# Side-chain replacements in a minibinder against TsaE

The target was the tRNA threonylcarbamoyladenosine biosynthesis protein TsaE from Bacteroidota.

Target sequence: MPDPGLRQHNLHIFTKADLPQAAADFLSFIGQKKIILFEGEMAAGKTTFIKAICAQKGVREPVSSPSFSLVNEYETANGELIYHFDFYRINEEAEALDMGALEYFSSGNLCLIEWPSKVVNLLPDEGVEVRIETGDTEEARIISMRVYDGGNDGEEQRV

Starting binder sequence: MPGMTKKEQIKELLKEFKEKFKELVEEFKELKKKYGKKVDKEFKIEFRKLSRELWRKVREIKAQ

The two are predicted to dock like this:
Amino acid sequence: MPDPGLRQHNLHIFTKADLPQAAADFLSFIGQKKIILFEGEMAAGKTTFIKAICAQKGVREPVSSPSFSLVNEYETANGELIYHFDFYRINEEAEALDMGALEYFSSGNLCLIEWPSKVVNLLPDEGVEVRIETGDTEEARIISMRVYDGGNDGEEQRV
Amino acid sequence: MPGMTKKEQIKELLKEFKEKFKELVEEFKELKKKYGKKVDKEFKIEFRKLSRELWRKVREIKAQ
């Protein structure tokens, strides 16, 4: 299990059987961070990994990438909400404003965001970037996770 | 005096900033019609500045 204080970590998927442990390790890594950006080419496995994450948190309803609604809500086993976004189809960031993206992002609930580059200017400046790349075999994936902090004034100066 | 909860403060802040974001988006659409894609970089910078200000204020409220 990765240390929750780490700022970077990689997970290796060799077969789909590795997904439950990888999702558990992901949840340990992110700790209390709520904004999770999923990057990777189409078919890299972003939605597959998000399904594994939701299963790990006890979501029982079907998990699929949202289409024209842009966001799906799931309820976890302990009654918390997960918001799952797919911004692939938007043409303008204003569409994300109109569907309430700022309210979702500030809600305190886990936000799993596919295609975050489509809304780069609306994203909170703290979160976790998750990049999914194919490995050497058809099922193999490398999942790279990185904590990001933008816009800090940086004044944890000595007092 | 009665004060707002952190949740209420964030809600009011989001209301304010949604108007600012919408204003900026409309200004950018008009400028793009006049100057083309040249304005995309400046729009991105201004939009990001506004976003950084919003999320900094959200962090400050949550840290109270």
């Amino acid at each position: 299990m990765p240390d929750p204080g780490l700022r970077q970590h990689n997970l290796h998927i060799f077969t789909k059987a590795d997904l439950p442990q990888a999702a558990a390790d992901f949840l340990s890594f992110i700790g209390q961070k709520k904004i999770i950006l999923f990057e990777g080419e189409m078919a890299a496995g972003k939605t597959t990994f998000i399904k594994a994450i939701c299963a790990q948190k006890g979501v029982r309803e079907p998990v699929s990438s949202p289409s024209f609604s842009l966001v799906n809500e799931y309820e976890t086993a302990n009654g918390e909400l997960i918001y799952h976004f797919d911004f692939y189809r938007i043409n303008e960031e204003a569409e994300a404003l109109d569907m309430g993206a700022l309210e979702y992002f500030s809600s305190g609930n886990l936000c799993l965001i596919e295609w975050p580059s489509k809304v780069v200017n609306l994203l909170p400046d703290e979160g976790v970037e998750v990049r999914i790349e194919t490995g050497d075999t058809e099922e193999a994936r490398i999942i790279s996770m990185r904590v990001y902090d933008g816009g800090n004034d940086g004044e944890e100066q000595r007092v | 005096m009665p004060g707002m909860t952190k949740k209420e403060q964030i809600k009011e802040l989001l209301k304010e900033f949604k108007e600012k974001f919408k204003e900026l988006v409309e200004e950018f659409k008009e400028l793009k019609k006049k100057y083309g894609k040249k304005v995309d970089k400046e729009f991105k910078i201004e939009f990001r500045k506004l976003s950084r200000e919003l999320w900094r204020k959200v962090r400050e409220i949550k840290a109270q």

All structures and binding outcomes described here were predicted by computation, and none was measured in an assay.

## The binder's Trp55 and the surrounding helices

The first mutant had phenylalanine in place of Trp55, on the binder's second helix. The tryptophan lay against the target's Leu102, Phe105, Ser106, Leu123 and Pro124 and hydrogen-bonded to the backbone of Leu122 and Leu123. The replacement was predicted to weaken binding, so the starting design remained the running best. No reliable bound arrangement emerged, perhaps because phenylalanine covers less surface and lacks tryptophan's ring NH.

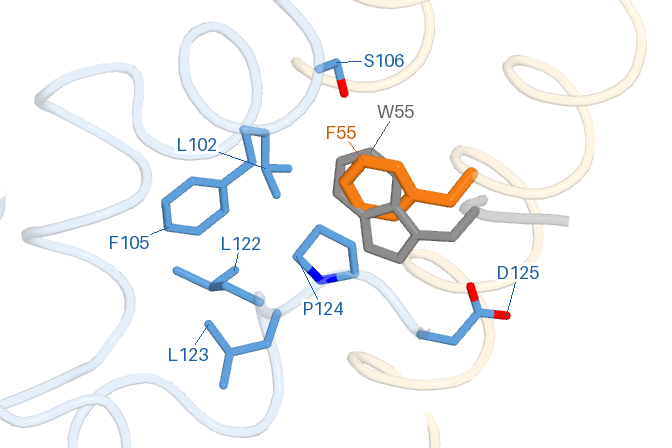
Phenylalanine (orange) in place of the binder's Trp55 (gray), with target residues including Leu102, Phe105 and Leu123 in blue. The close-ups each come from a single predicted structure, whose polar contacts are dashed; the description keeps to bonds found in a majority of the models.

Serine in place of Leu14, on the first helix, changed a side chain that touched the target's Leu102 and Glu103. Predicted binding stayed about the same. The serine hydrogen-bonded to the target's Ser106 while the binder's Val25 and Phe47 gained contacts, which may have offset the lost packing. Like every neutral replacement, it was not carried forward.

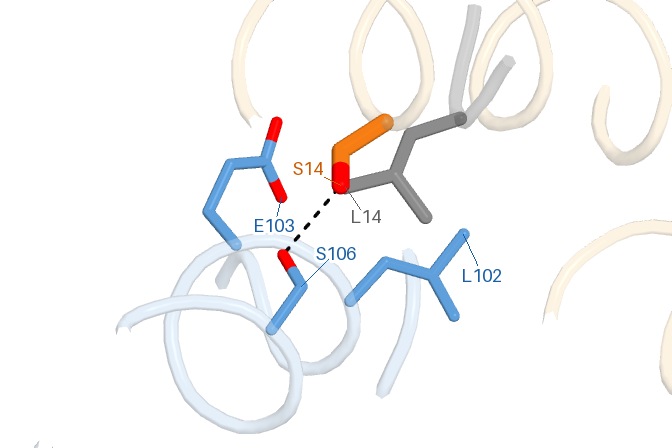
Serine in place of Leu14, with the target's Leu102, Glu103 and Ser106.

Lysine in place of Arg52 altered a second-helix residue that only grazed the target's Asp125 and Gly151. Affinity was expected to change little. The lysine made no lasting contact, suggesting that the arginine had contributed little.

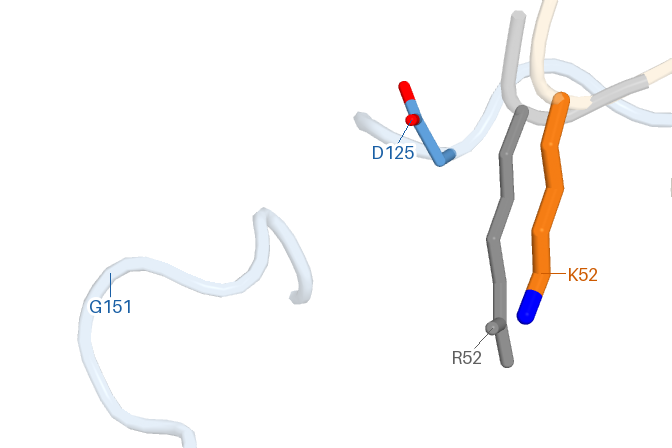
Lysine in place of Arg52, with the target's Asp125 and Gly151.

The next mutant combined lysine in place of Met4, a loop residue without steady target contact, and phenylalanine in place of Trp55, against the target's patch around Phe105. The pair was computed to be unfavorable. The binder could not be placed with confidence, and the phenylalanine, already unfavorable alone, probably sufficed to explain this.

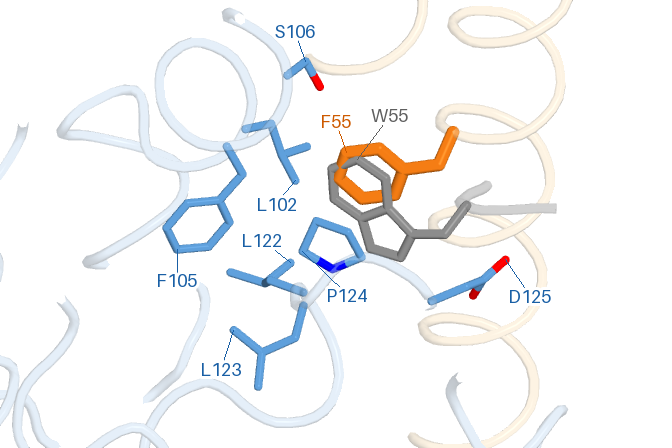
Phenylalanine in place of Trp55 in the double mutant, with the target's Phe105, Leu123 and Pro124.

Tyrosine in place of Ser51 enlarged a second-helix residue that hydrogen-bonded to the backbone of the target's Asn121. This mutant was predicted to bind more weakly. Its position on the target was uncertain, but a bulky ring plausibly did not fit so close to the target's backbone.

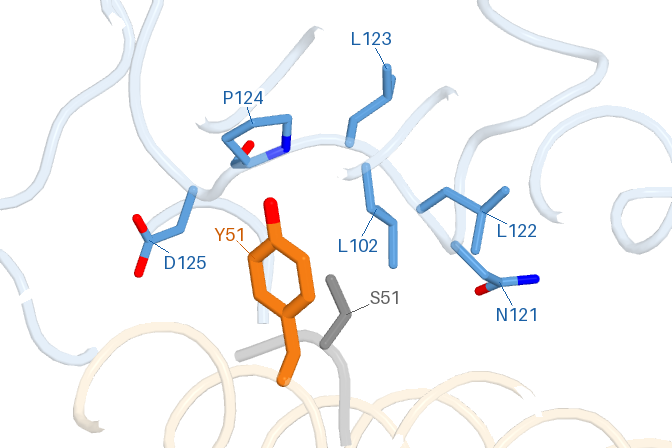
Tyrosine in place of Ser51, with the target's Leu102 and Asn121 through Asp125.

## Charged residues along the rim

Glycine in place of Lys22 removed a first-helix side chain that brushed the target's Asp98. The replacement was computed to be neutral. Glycine made no stable contact, and Phe47's new packing against the target's Glu93 and Leu97 may have balanced polar contacts lost by the binder's Trp55 and Arg59.

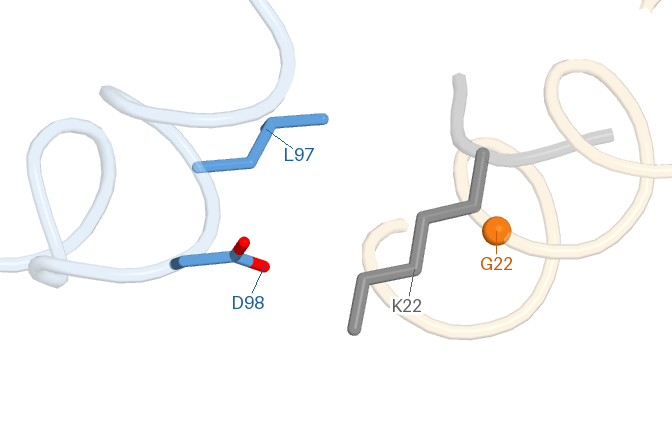
Glycine in place of Lys22, with the target's Leu97 and Asp98.

Proline in place of Arg59, late in the second helix, removed salt bridges to the target's Asp125 and Glu126. Binding was predicted to hold roughly steady. The proline found no partner, and Trp55 lost its hydrogen bond to the target's Leu123. Exposed salt bridges often add little because water competes for the charges, which may have applied here.

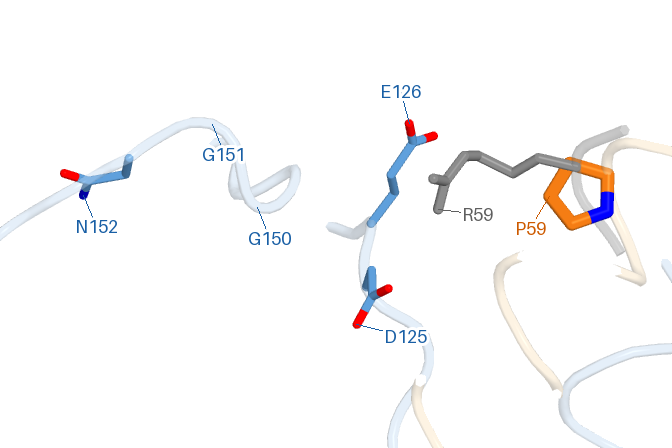
Proline in place of Arg59, with the target's Asp125 and Glu126.

Tyrosine in place of Lys29 changed a first-helix residue with no persistent target contact. Expected affinity was essentially unchanged. The tyrosine also stayed clear of the target, apparently too distant to matter.

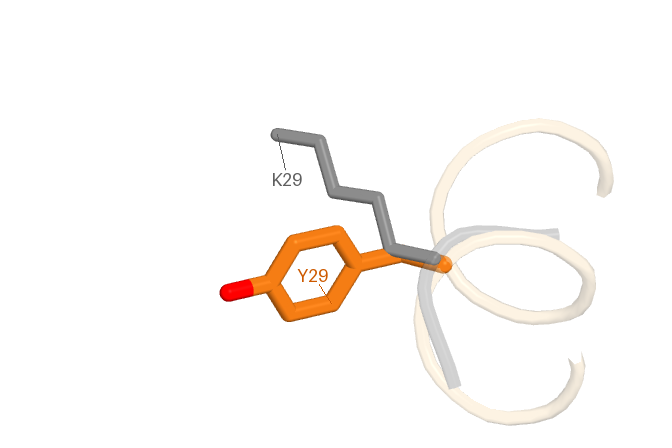
Tyrosine in place of Lys29, with the old binder overlaid on the new pose and no target residue near enough to draw.

## The hydrophobic faces of the two helices

Threonine in place of Trp55 put a small, branched side chain where the rings had spanned the target's Leu102, Phe105 and Pro124. It was predicted to impair binding. No dependable complex resulted, and threonine was probably too short to cover this patch.

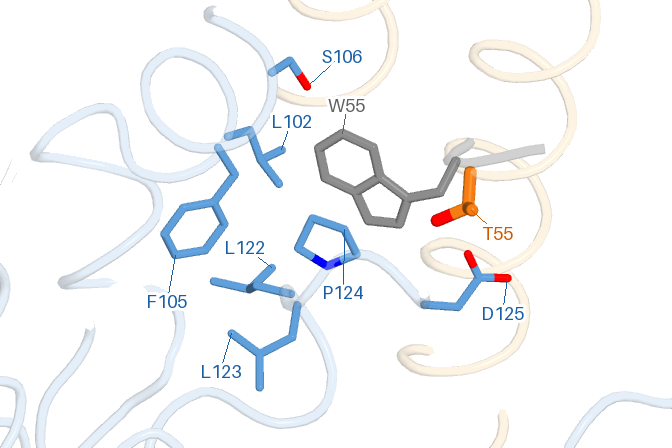
Threonine in place of Trp55, with the target's Leu102, Phe105 and Pro124.

Tyrosine in place of Leu14 came with glutamine in place of Phe47. The leucine had touched the target's Leu102 and Glu103, and the second-helix phenylalanine its Asn121 and Leu122. Together the replacements were expected to reduce affinity. The binding geometry was unresolved, and crowding at position 14 or lost packing at position 47 could have been responsible.

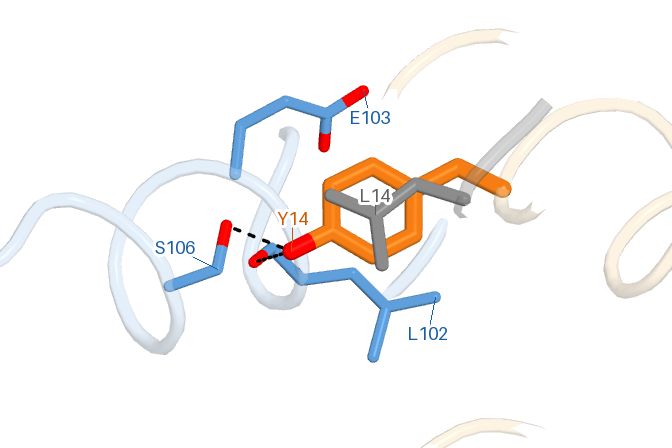
Tyrosine in place of Leu14, with the target's Leu102, Glu103 and Ser106.

Tyrosine in place of Trp55 exchanged the residue bonded to the backbone of the target's Leu122 and Leu123 for another aromatic one. The mutant was predicted to bind more weakly and had no well-defined position on the target. With phenylalanine, threonine and tyrosine all unfavorable, the site seemed to need tryptophan's particular size and hydrogen-bonding geometry.

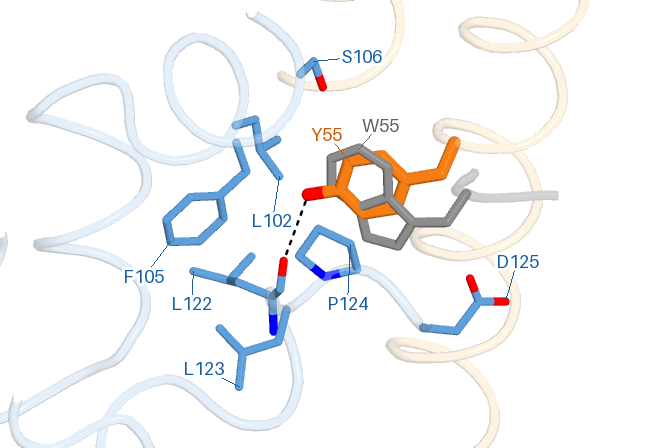
Tyrosine in place of Trp55, with the target's Phe105, Leu122 and Leu123.

Leucine in place of Val25 lengthened a first-helix residue that had no steady contact with the target. It was predicted to strengthen binding greatly, and this mutant became the running best. Leu25 reached the target's Glu93 and Ala94, while the binder's Lys22 now lay against Leu97 and formed a salt bridge with Asp98. The added reach probably seated the binder better along this target helix, although Phe47 lost contact with the target's Leu122.

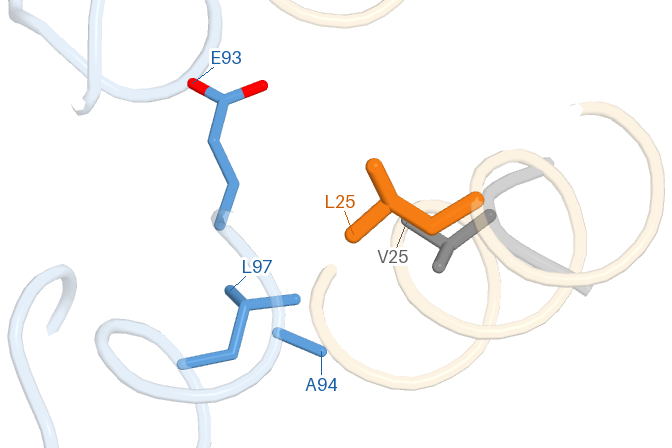
Leucine in place of Val25, with the target's Glu93, Ala94 and Leu97.

## Around the target's Leu102 and Asn121

With Leu25 retained, the next mutant had valine in place of Leu14 and tyrosine in place of Phe47. The leucine had rested on the target's Leu102 and Glu103, and the phenylalanine on its Asn121. The combination was computed to be unfavorable. Both new residues kept those partners, and the tyrosine added the target's Leu122. However, the binder's Lys22 lost its hold on Leu97 and Asp98, and its Leu25 left Glu93, so the cost may have arisen along that target helix.

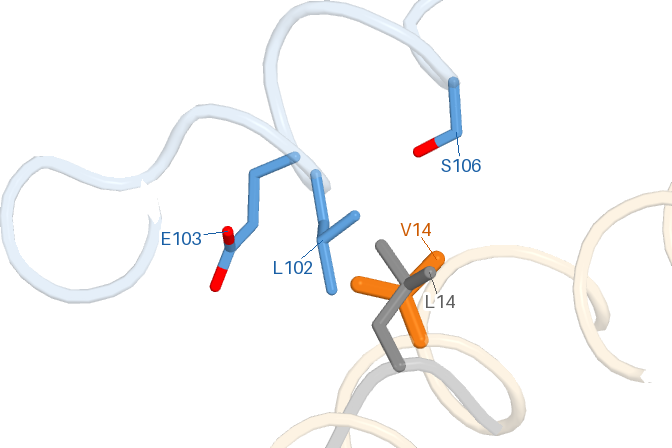
Valine in place of Leu14, with the target's Leu102, Glu103 and Ser106.

Arginine in place of Leu14, beside the target's Leu102 and Glu103, was paired with isoleucine in place of Lys44, a second-helix residue lacking a regular target partner. This was predicted to impair binding severely, and no trustworthy complex emerged. A long, charged side chain may have suited Leu102 poorly, but neither replacement was examined alone.

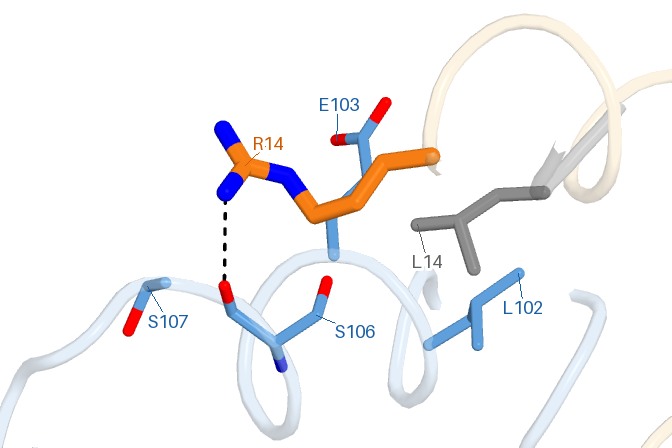
Arginine in place of Leu14, with the target's Leu102, Glu103, Ser106 and Ser107.

Another mutant had glutamine in place of Lys44, which made no lasting contact, and alanine in place of Phe47, which touched the target's Asn121. The pair was expected to enhance affinity and joined Leu25 in the running best. Gln44 hydrogen-bonded to Asn121, and Ala47 still touched it. On the first helix, Phe17 gained the target's Leu102 and Leu122, and Lys18 also reached Leu102, though Leu25 lost Glu93. The new bond, a closer fit allowed by alanine, or both could have helped.

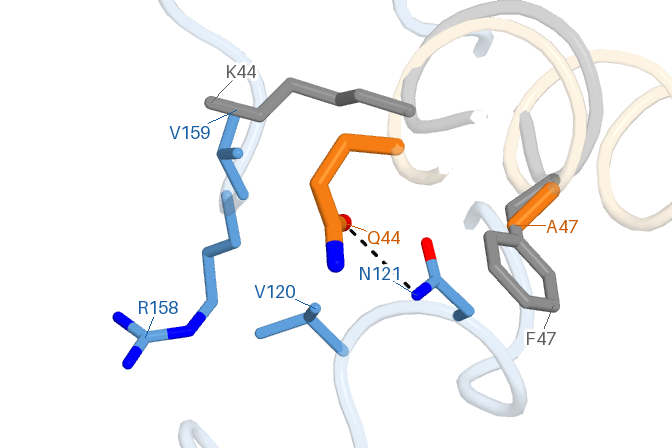
Glutamine in place of Lys44 and alanine in place of Phe47, with the target's Val120, Asn121, Arg158 and Val159.

On that background came leucine in place of Phe17, which touched the target's Leu102 and Leu122, and threonine in place of Ser51, which bonded to its Asn121 backbone. The replacements were predicted to weaken binding and were not kept. Thr51 preserved the bond and added packing, but Leu17 reached only Leu102, Lys18 lost that residue, and Gln44 lost its bond to Asn121. Either replacement might have disturbed the fit.

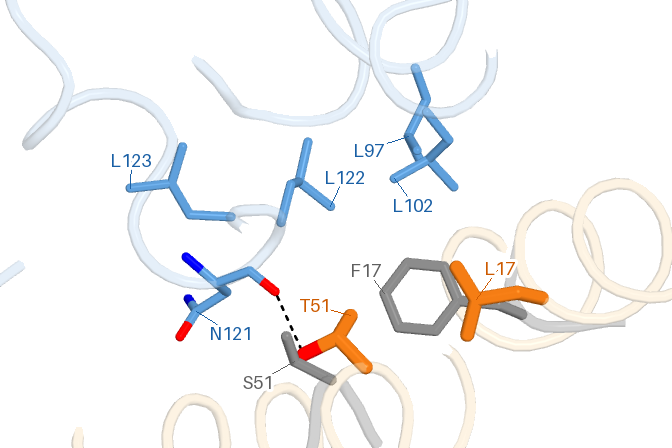
Leucine in place of Phe17 and threonine in place of Ser51, with the target's Leu102, Asn121 and Leu122.

## The whole interface

The best design overall had leucine in place of Val25, glutamine in place of Lys44 and alanine in place of Phe47. It was predicted to bind far more tightly than the starting design, with a confidently modelled interface.

Final binder sequence: MPGMTKKEQIKELLKEFKEKFKELLEEFKELKKKYGKKVDKEFQIEARKLSRELWRKVREIKAQ

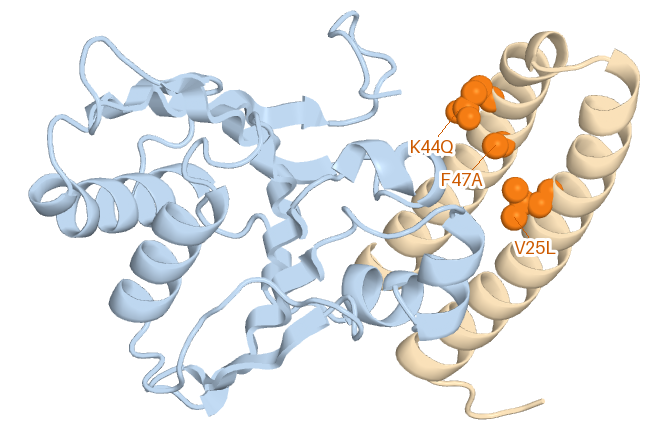
The final complex, with the target pale blue, the binder pale orange and the side chains that differ from the start as orange spheres.

The predictions favored a hydrophobic core on the binder: tryptophan at position 55 against the target's Phe105 patch, phenylalanines at 17 and 21 over its Leu97, Leu102 and Leu122, and leucine at 25 reaching its Ala94. The binder's Leu14 and Leu54 also covered Leu102, although serine was tolerated at 14. Around the target's Asn121, they favored glutamine at 44 together with alanine at 47, and a small hydrogen-bonding residue at 51.

Lysines at binder positions 18, 22 and 29 and arginine at 59 met acidic target residues, but the last three could each be replaced in the starting design at little predicted cost. The clearest things to avoid were smaller side chains at 55 and a bulky ring at 51. Tyrosine, valine or arginine at 14 and leucine at 17 also warranted caution, though each appeared only in a double mutant.